# Recognition of a Streptomyces DUF4178 protein by a minibinder

The target is a DUF4178 domain-containing protein from Streptomyces, and the sequence used here may represent just one domain of it.

Target sequence: MSDSDRSGWLDVLRDRVVTDVLVPGWADRDGLFVEFRPQPEVVWLQLDEGVLRLRSVGQYDALEIREAERVDWSDIEFLDEAEDEVMVASWGEQFFGDGFEQLRCLEARAYETAAGNWPKCLALEFEGANTLFFDPTWVFGIRIGRLSDEEFWRRQHGPDAGTAVAVTSYR

The binding site combines a strand that runs from M87 to S90 with a loop that carries L32, F33 and V34. The loop leads into a second strand segment at E35 and F36. The site thus offers both backbone groups for hydrogen bonding and nonpolar side chains for packing.

The starting binder has 65 residues: MDAYELARRLFPDAKLVRAIRLITPEGSLWAFQFIVRDPDDGSLEYRTVIVETDNEDDILDYEVL

Modelled complex:
Amino acid sequence: MSDSDRSGWLDVLRDRVVTDVLVPGWADRDGLFVEFRPQPEVVWLQLDEGVLRLRSVGQYDALEIREAERVDWSDIEFLDEAEDEVMVASWGEQFFGDGFEQLRCLEARAYETAAGNWPKCLALEFEGANTLFFDPTWVFGIRIGRLSDEEFWRRQHGPDAGTAVAVTSYR
Amino acid sequence: MDAYELARRLFPDAKLVRAIRLITPEGSLWAFQFIVRDPDDGSLEYRTVIVETDNEDDILDYEVL
Repeated sequence: MSDSDRSGWLDVLRDRVVTDVLVPGWADRDGLFVEFRPQPEVVWLQLDEGVLRLRSVGQYDALEIREAERVDWSDIEFLDEAEDEVMVASWGEQFFGDGFEQLRCLEARAYETAAGNWPKCLALEFEGANTLFFDPTWVFGIRIGRLSDEEFWRRQHGPDAGTAVAVTSYR
Repeated sequence: MDAYELARRLFPDAKLVRAIRLITPEGSLWAFQFIVRDPDDGSLEYRTVIVETDNEDDILDYEVL
């Protein structure tokens, strides 16, 4: 990951607040409820201004992280190939609890190798809220977990497993 | 009146068991599922309120399933 790419999304996290977590997927409204099938190859952190886009890349290998002005999935062709409508779920309350409004990210922990252009995984620690752990190694896209998932990942794939993965903490 | 207040007004005594908000370019689609107990025989029935709002969260339409 280039220094300018890393500096860009780190500055966004330092300077802005997160107001939602957005996940694309297929919505089926034919039943007794709206059945939503998440397709988290991409997820977004909604910000007070713009979004931070996280995308699984390299065939479940790494997490591309970019600032964008808005939610956009036009470059993810398979989302529009299904018969069901593509919609974006608002999951901020699911992850941060009922009644949250906006949260500042207090620390980012990036898991990287020397050869990689993008982090293997990313943990974000928020004020007053749980840590979110973004893991793109899942065949269905980005797994959004918590601190215990980060701890498990470290033991199975990360520094605690003796791999070449290093963690860097940014505040 | 927001979308949840509308749904709660339609089912004032029922327990909310599922909710989802889906974002569209034009606004949002809200779904609220309640479990309703028949007072006579105690059987359980699921009822769903679908609410459409604009980008200001003003209600445009709703449906009960």

Its first strand pairs with the target's strand, through backbone hydrogen bonds from binder R21 to target S90 and from binder I23 to target V88. Between them, binder L22 lies against target F36, M87 and A89. Binder R18, I20, A31, Q33 and T48 gather around target F33, and R18 also forms a salt bridge with target E35.

All structures and outcomes described here are computed predictions, untested by experiment.

## The paired strands and their flanks

The first variant, R21H with I23L, is predicted to bind the target far more tightly than the starting design. Binder H21 does what the arginine did, resting against target S90 and keeping the backbone hydrogen bond. Binder L23 keeps its backbone bond to target V88, but its side chain moves from the polar S90 to the target's L22 and V88, more natural partners for a hydrocarbon.

Further along the binder, T24 gains contact with target M87, P25 with target W73, and L29 with target R29. This broader interface may account for the gain, although neither swap can be credited alone. Both are carried forward.

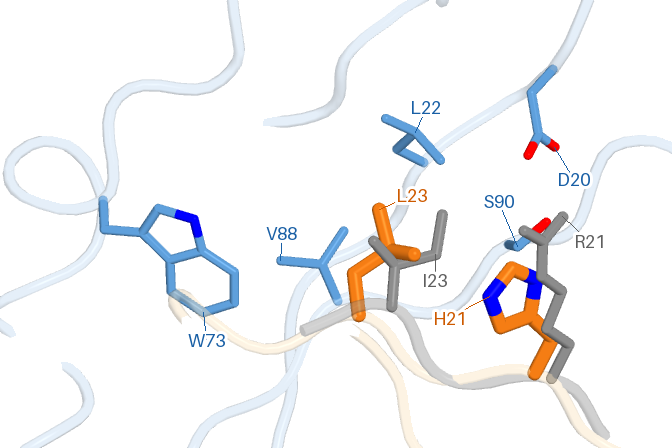
The binder swaps R21H and I23L are shown near target L22, V88 and S90, with old side chains in gray, new ones in orange and target residues in blue. In every panel, a dashed line is a polar contact in that particular model; the text follows the consensus of the predictions, so the two can differ.

With L23I and T48S, predicted affinity stays about level with the best design so far. Isoleucine at binder position 23 holds on to target V88 through both backbone and side chain, but no longer reaches target L22. Serine at position 48 preserves the hydrogen bond to the backbone of target L32 and, lacking threonine's methyl group, loses the packing against target F33. The two lost contacts appear dispensable in this combination, but the variant offers no advantage and is set aside.

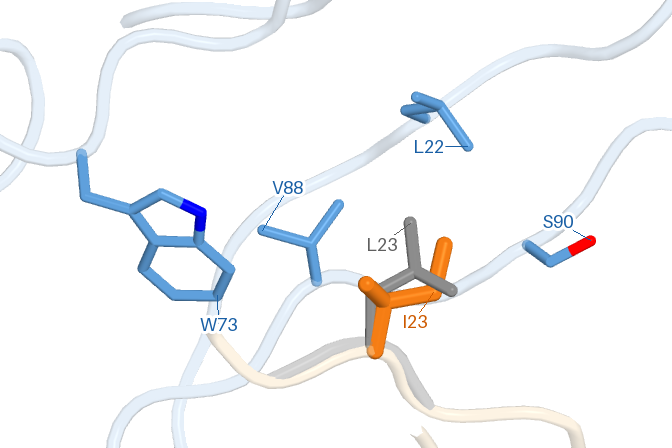
Binder L23I is shown beside target L22, W73, V88 and S90.

Pairing A19K with L23I gives a predicted improvement on the best design so far. Binder A19 only grazes target F33, whereas the long, positively charged lysine forms a salt bridge with E93 on a target helix. Binder I23 again keeps target V88 and gives up target L22. Since L23I has just appeared in a neutral variant, the salt bridge is the likelier source of the gain, though it is not tested alone. The best design so far now carries K19 and H21, with isoleucine restored at position 23.

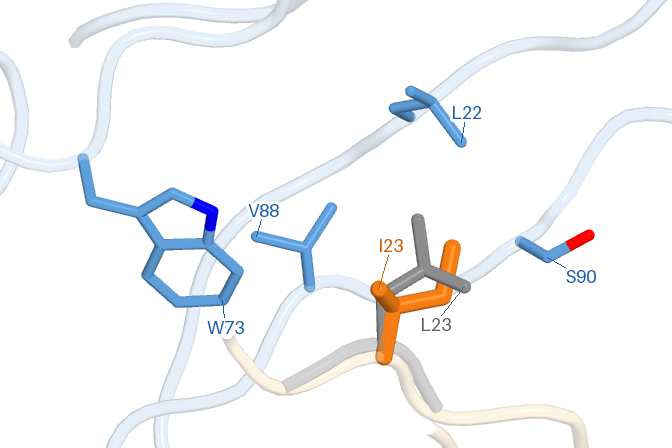
The L23I swap on the binder's first strand is drawn with target L22, W73, V88 and S90.

For K19L with E52P, computed affinity falls sharply relative to the best design so far. The swaps remove the binder's side of the salt bridges from K19 to target E93 and from E52 to target R29. Proline also lacks a backbone amide hydrogen and may disturb the binder's third strand. No reliable bound arrangement emerges, so new contacts cannot be described, and the loss cannot be divided between the swaps. Neither is kept.

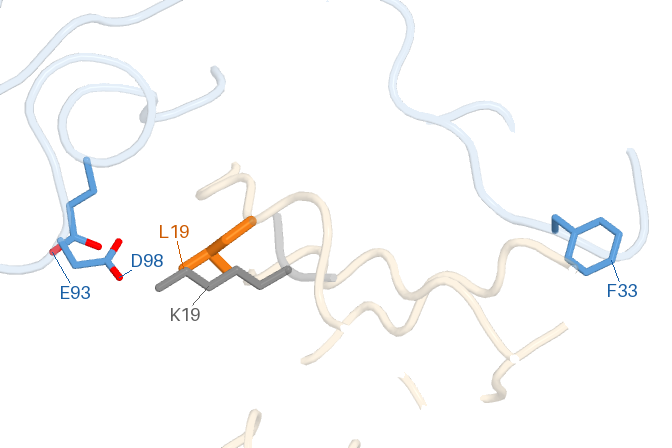
Binder K19L is shown with target F33, E93 and D98.

## The first strand and the loop beyond it

Benchmarked against the best design so far, the variant with I23K and T24M ranks far lower for predicted binding. Binder K23 keeps the backbone bond to target V88 but trades its packing there for a salt bridge with target D20. Binder M24 touches target E85 as well as M87, and binder K19 gains a salt bridge with target D98. Meanwhile, binder P25 loses target W73.

The lost nonpolar packing may outweigh the new charge pairs, which often contribute little when exposed to water. Added contacts do not guarantee a better prediction, and the variant is dropped.

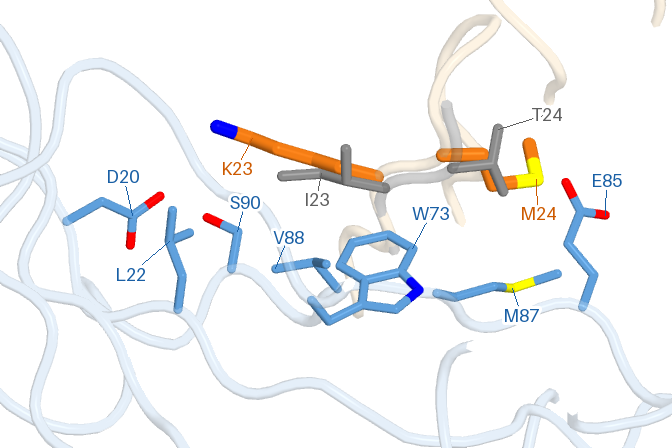
Binder I23K and T24M are shown among target D20, W73, E85, M87 and V88.

Applying L22V and T24Y yields what is expected to be a far looser binder. In the best design so far, binder L22 fits against target F36, M87 and A89, and binder T24 also leans on M87. Valine has a shorter reach than leucine, while tyrosine needs much more room than threonine. Either could spoil the fit, but the modelled complex is too uncertain to show what happens. Both swaps are discarded.

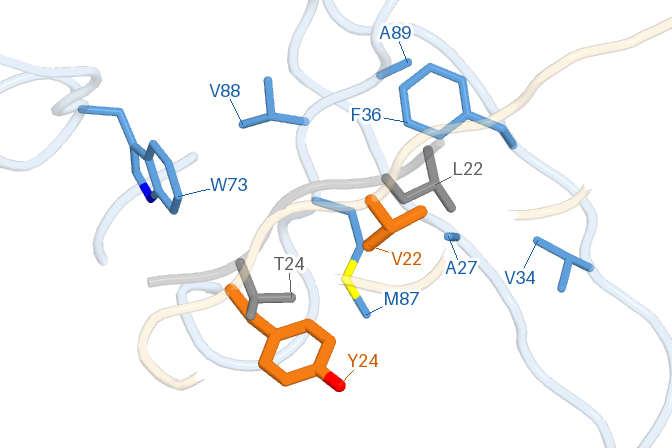
Binder L22V and T24Y are shown with target residues including F36, W73, M87 and A89.

The variant with K19E and P25I is predicted to bind far more loosely than the best design so far. Glutamate puts a negative charge where the binder's lysine paired with target E93, which could turn attraction into repulsion. Isoleucine replaces the loop proline that rests on target W73. The binder cannot be placed on the target with confidence, so these explanations rest on the old contacts alone. K19 and P25 stay.

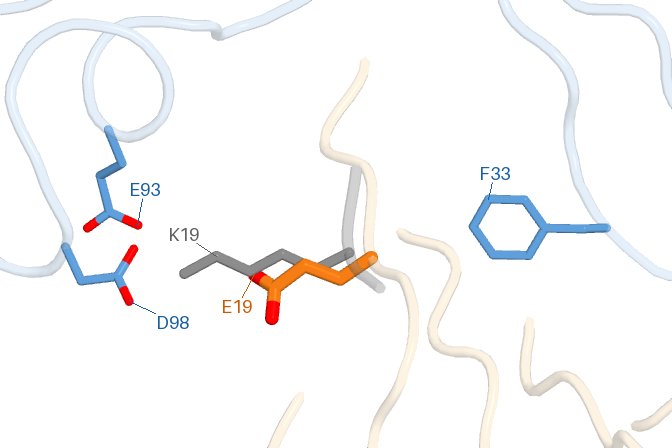
Binder K19E is shown with target F33, E93 and D98.

## Around the target's two phenylalanines

With T48V and E52M, predicted affinity worsens. Valine is close to threonine in shape and still packs against target F33, but it has no hydroxyl to bond with the backbone of target L32. Methionine at binder position 52 gives up the salt bridge to target R29 and finds no lasting partner. Target V34 also gains contact with binder I20 and loses binder L29. Removing polar links to the target's loop is a plausible cause, though their separate contributions are unknown. The best design so far is unchanged.

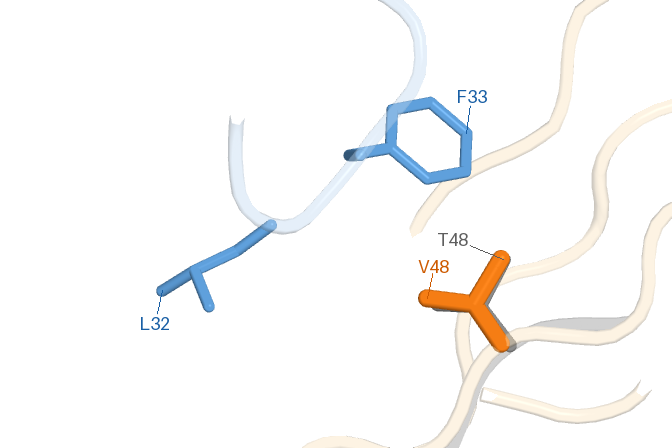
Binder T48V is shown beside target L32 and F33.

V17K with H21K brings essentially no predicted change from the best design so far. Binder position 17 has no stable contact with the target as either valine or lysine. At position 21, lysine keeps the backbone bond and the packing with target S90, as histidine and arginine do, and binder L22 picks up target V34. An interaction made largely through the backbone would explain this tolerance. The swaps are not adopted.

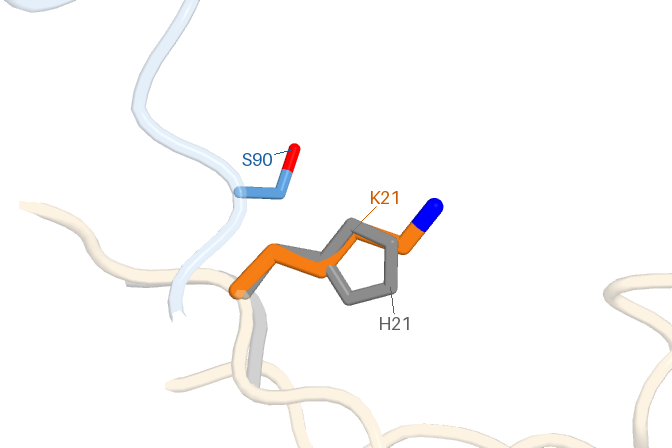
Binder H21K is shown next to target S90.

For L22V with I23M, modelled affinity drops steeply relative to the best design so far. Binder V22 still touches target M87 and A89 but falls short of F36. Binder M23 retains the interactions with target V88 and adds packing on S90. Elsewhere, binder I20 loses target F36, binder A31 loses target V34, and the salt bridge from binder R18 to target E35 disappears.

Both variants containing L22V fare badly, which suggests that leucine's reach helps seat this face of the binder, although neither isolates the swap. The variant is rejected.

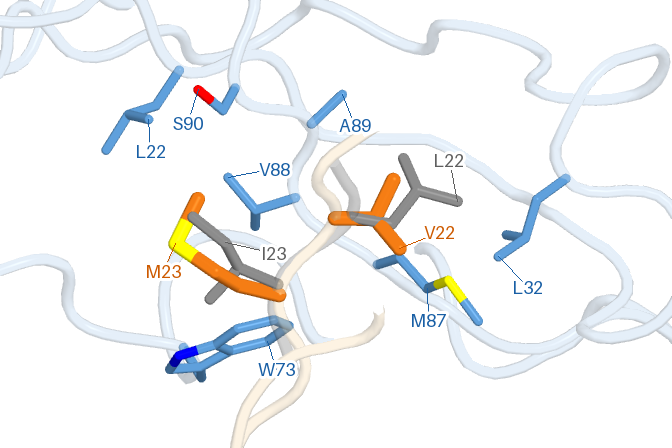
Binder L22V and I23M are shown along target M87, V88, A89 and S90.

Measured against the best design so far only by prediction, the Q33F variant ranks lower for binding. The binder's glutamine, on its second strand, packs against target F33. A phenylalanine might seem a good partner for that ring, yet it makes no persistent contact with the target. Binder R18 also loses target F33 and E35, and binder I20 loses target F36. The rigid, bulky ring apparently fits poorly and unsettles its neighbours, so the glutamine is retained.

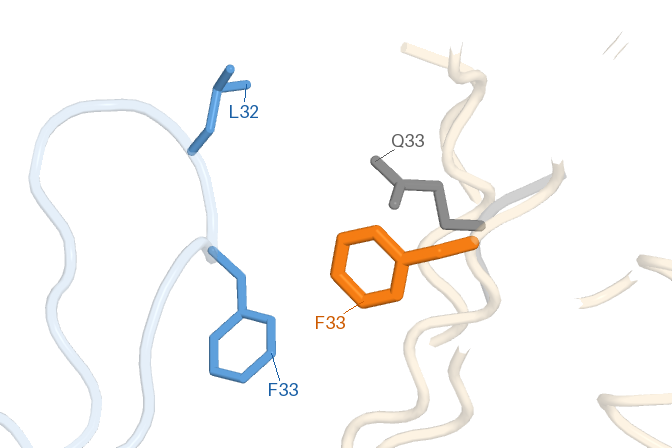
The binder's Q33F swap is shown with the target's L32 and F33.

## The contact with target W73

P25I, applied alone, yields a far looser binder in the prediction. Binder P25 lies against target W73, whereas isoleucine makes no steady contact with the target. Proline rings pack well on aromatic faces, and their restricted backbone can hold a loop in shape, so both properties may matter here. The result also shows that P25I could by itself account for the earlier loss with K19E, leaving the cost of that charge reversal unknown. The swap is not kept.

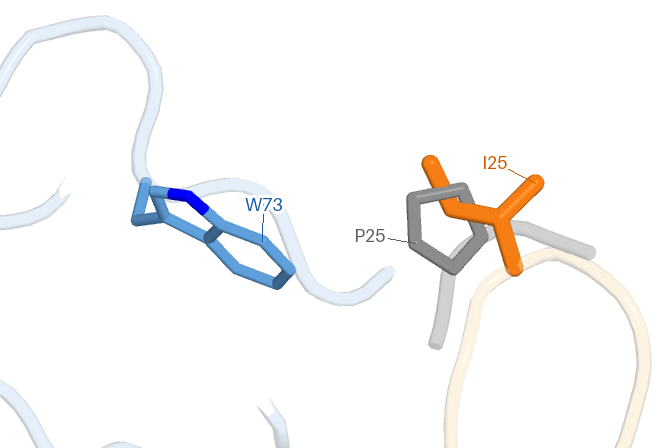
Binder P25I is shown with target W73.

With P25L and L65V, the binder is expected to hold the target far more loosely than the best design so far does. Binder L25 does pack on target W73. At the binder's C-terminus, L65 only brushes target G31 and L32, and valine brushes L32 alone. These small contact changes do not explain so large a loss. Taken with P25I, the result suggests that proline provides a loop shape or fit that other nonpolar residues cannot. Neither swap is carried forward.

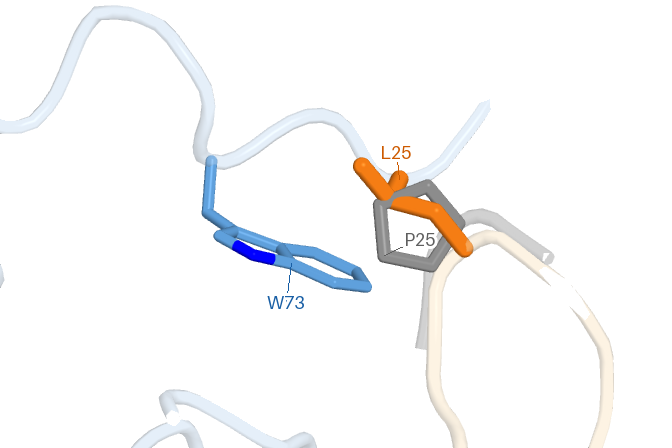
Binder P25L is shown with target W73.

## The target's loop and strand edge

With H21R and A31G, computed affinity is roughly maintained. Arginine at binder position 21 makes the same contacts with target S90 as histidine. Glycine at position 31 removes the methyl group that packed against target F33 and V34, leaving only a glancing contact with F33. Unless the swaps offset each other, neither that methyl nor the histidine ring seems essential. The best design so far keeps H21 and A31.

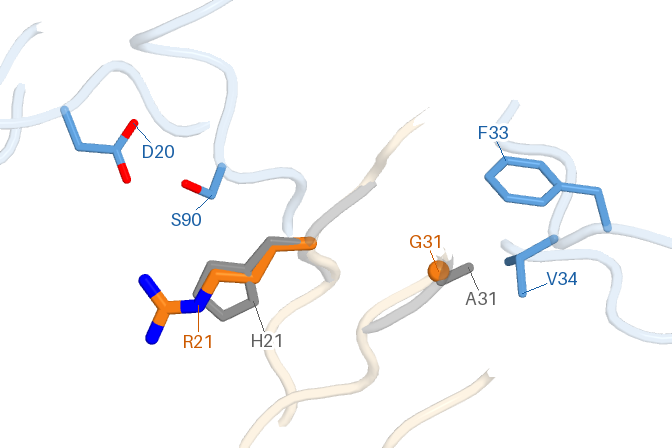
Binder H21R and A31G are shown with target D20, F33, V34 and S90.

L65R is a predicted improvement on the best design so far. Where leucine only skims the target's loop, arginine forms hydrogen bonds to the backbone of target R29 and G31 and packs against target L32. Binder T48 also gains packing on L32. Loops often expose backbone carbonyls, and arginine is well suited to reach them with its long chain and hydrogen-bond donors. This swap is made alone, so the gain belongs to it, and it is carried forward.

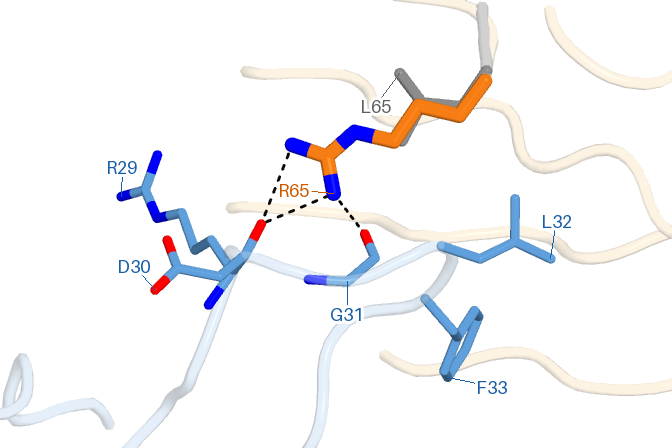
Binder L65R is shown beside the target loop from R29 to F33.

For I23K with R65I, predicted affinity decreases greatly relative to the best design so far. Binder I65 cannot make arginine's side-chain hydrogen bonds and has only faint contact with target G31 and L32, while binder T48 loses its packing on L32. Binder K23 keeps the backbone bond to target V88 and packs against target L22 and V88.

The lost loop bonds probably contribute. Lysine at position 23 may as well, since both variants containing it fare badly, but its contacts here show no obvious defect. The variant is discarded.

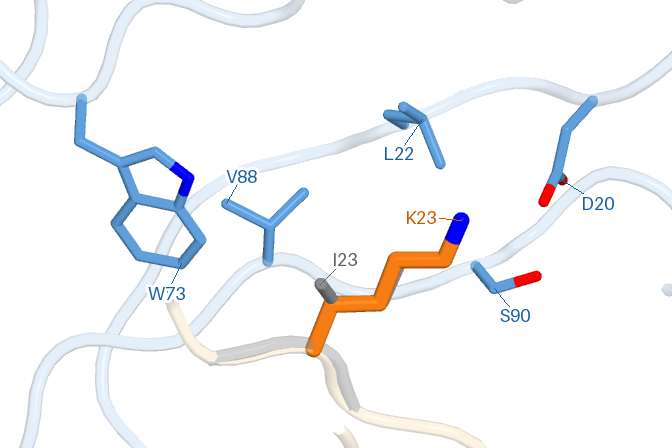
Binder I23K is shown with target D20, L22, W73, V88 and S90.

## The interface as a whole

The best design overall is the one produced by L65R. It differs from the start by A19K, R21H and L65R, has a confidently modelled interface, and is predicted to bind far more tightly. The large first gain remains partly unexplained, because each of its swaps is later reversed, alongside another change, without evident cost.

Final sequence: MDAYELARRLFPDAKLVRKIHLITPEGSLWAFQFIVRDPDDGSLEYRTVIVETDNEDDILDYEVR

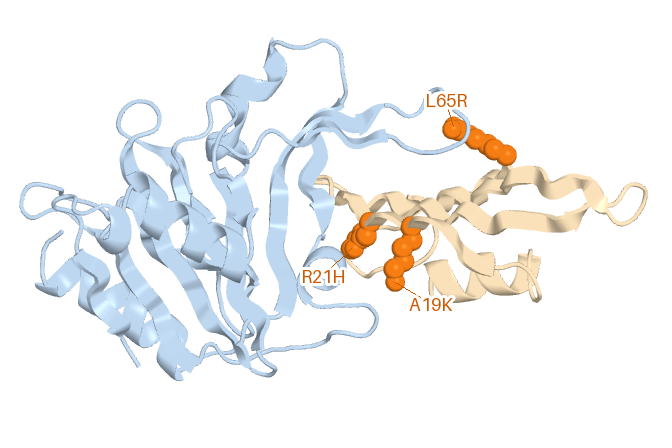
The whole final complex is shown with the target in pale blue, the binder in pale orange and the side chains changed by A19K, R21H and L65R as orange spheres.

The predictions favor a binder that pairs its backbone at positions 21 and 23 with target S90 and V88, then supports that pairing with nonpolar side chains. Binder I20 covers target F33 and F36, binder L22 spans target F36, M87 and A89, and isoleucine or leucine at position 23 meets target V88. Proline is strongly preferred at position 25, against target W73. Position 21 is more permissive and appears to accept histidine, arginine or lysine.

Around this core, the predictions favor polar side chains with specific partners: lysine at 19 for target E93 and D98, a hydroxyl at 48 for the backbone of target L32, glutamate at 52 for target R29, and arginine at 65 for the backbone of target R29 and G31. Of these, only the arginine is supported by a swap made alone.

The clearest changes to avoid are isoleucine in place of binder P25 and phenylalanine in place of binder Q33. On the evidence of paired swaps, the predictions also disfavor shortening binder L22, placing lysine at 23 or leucine at 25, enlarging T24, and replacing the binder's polar contacts with nonpolar side chains.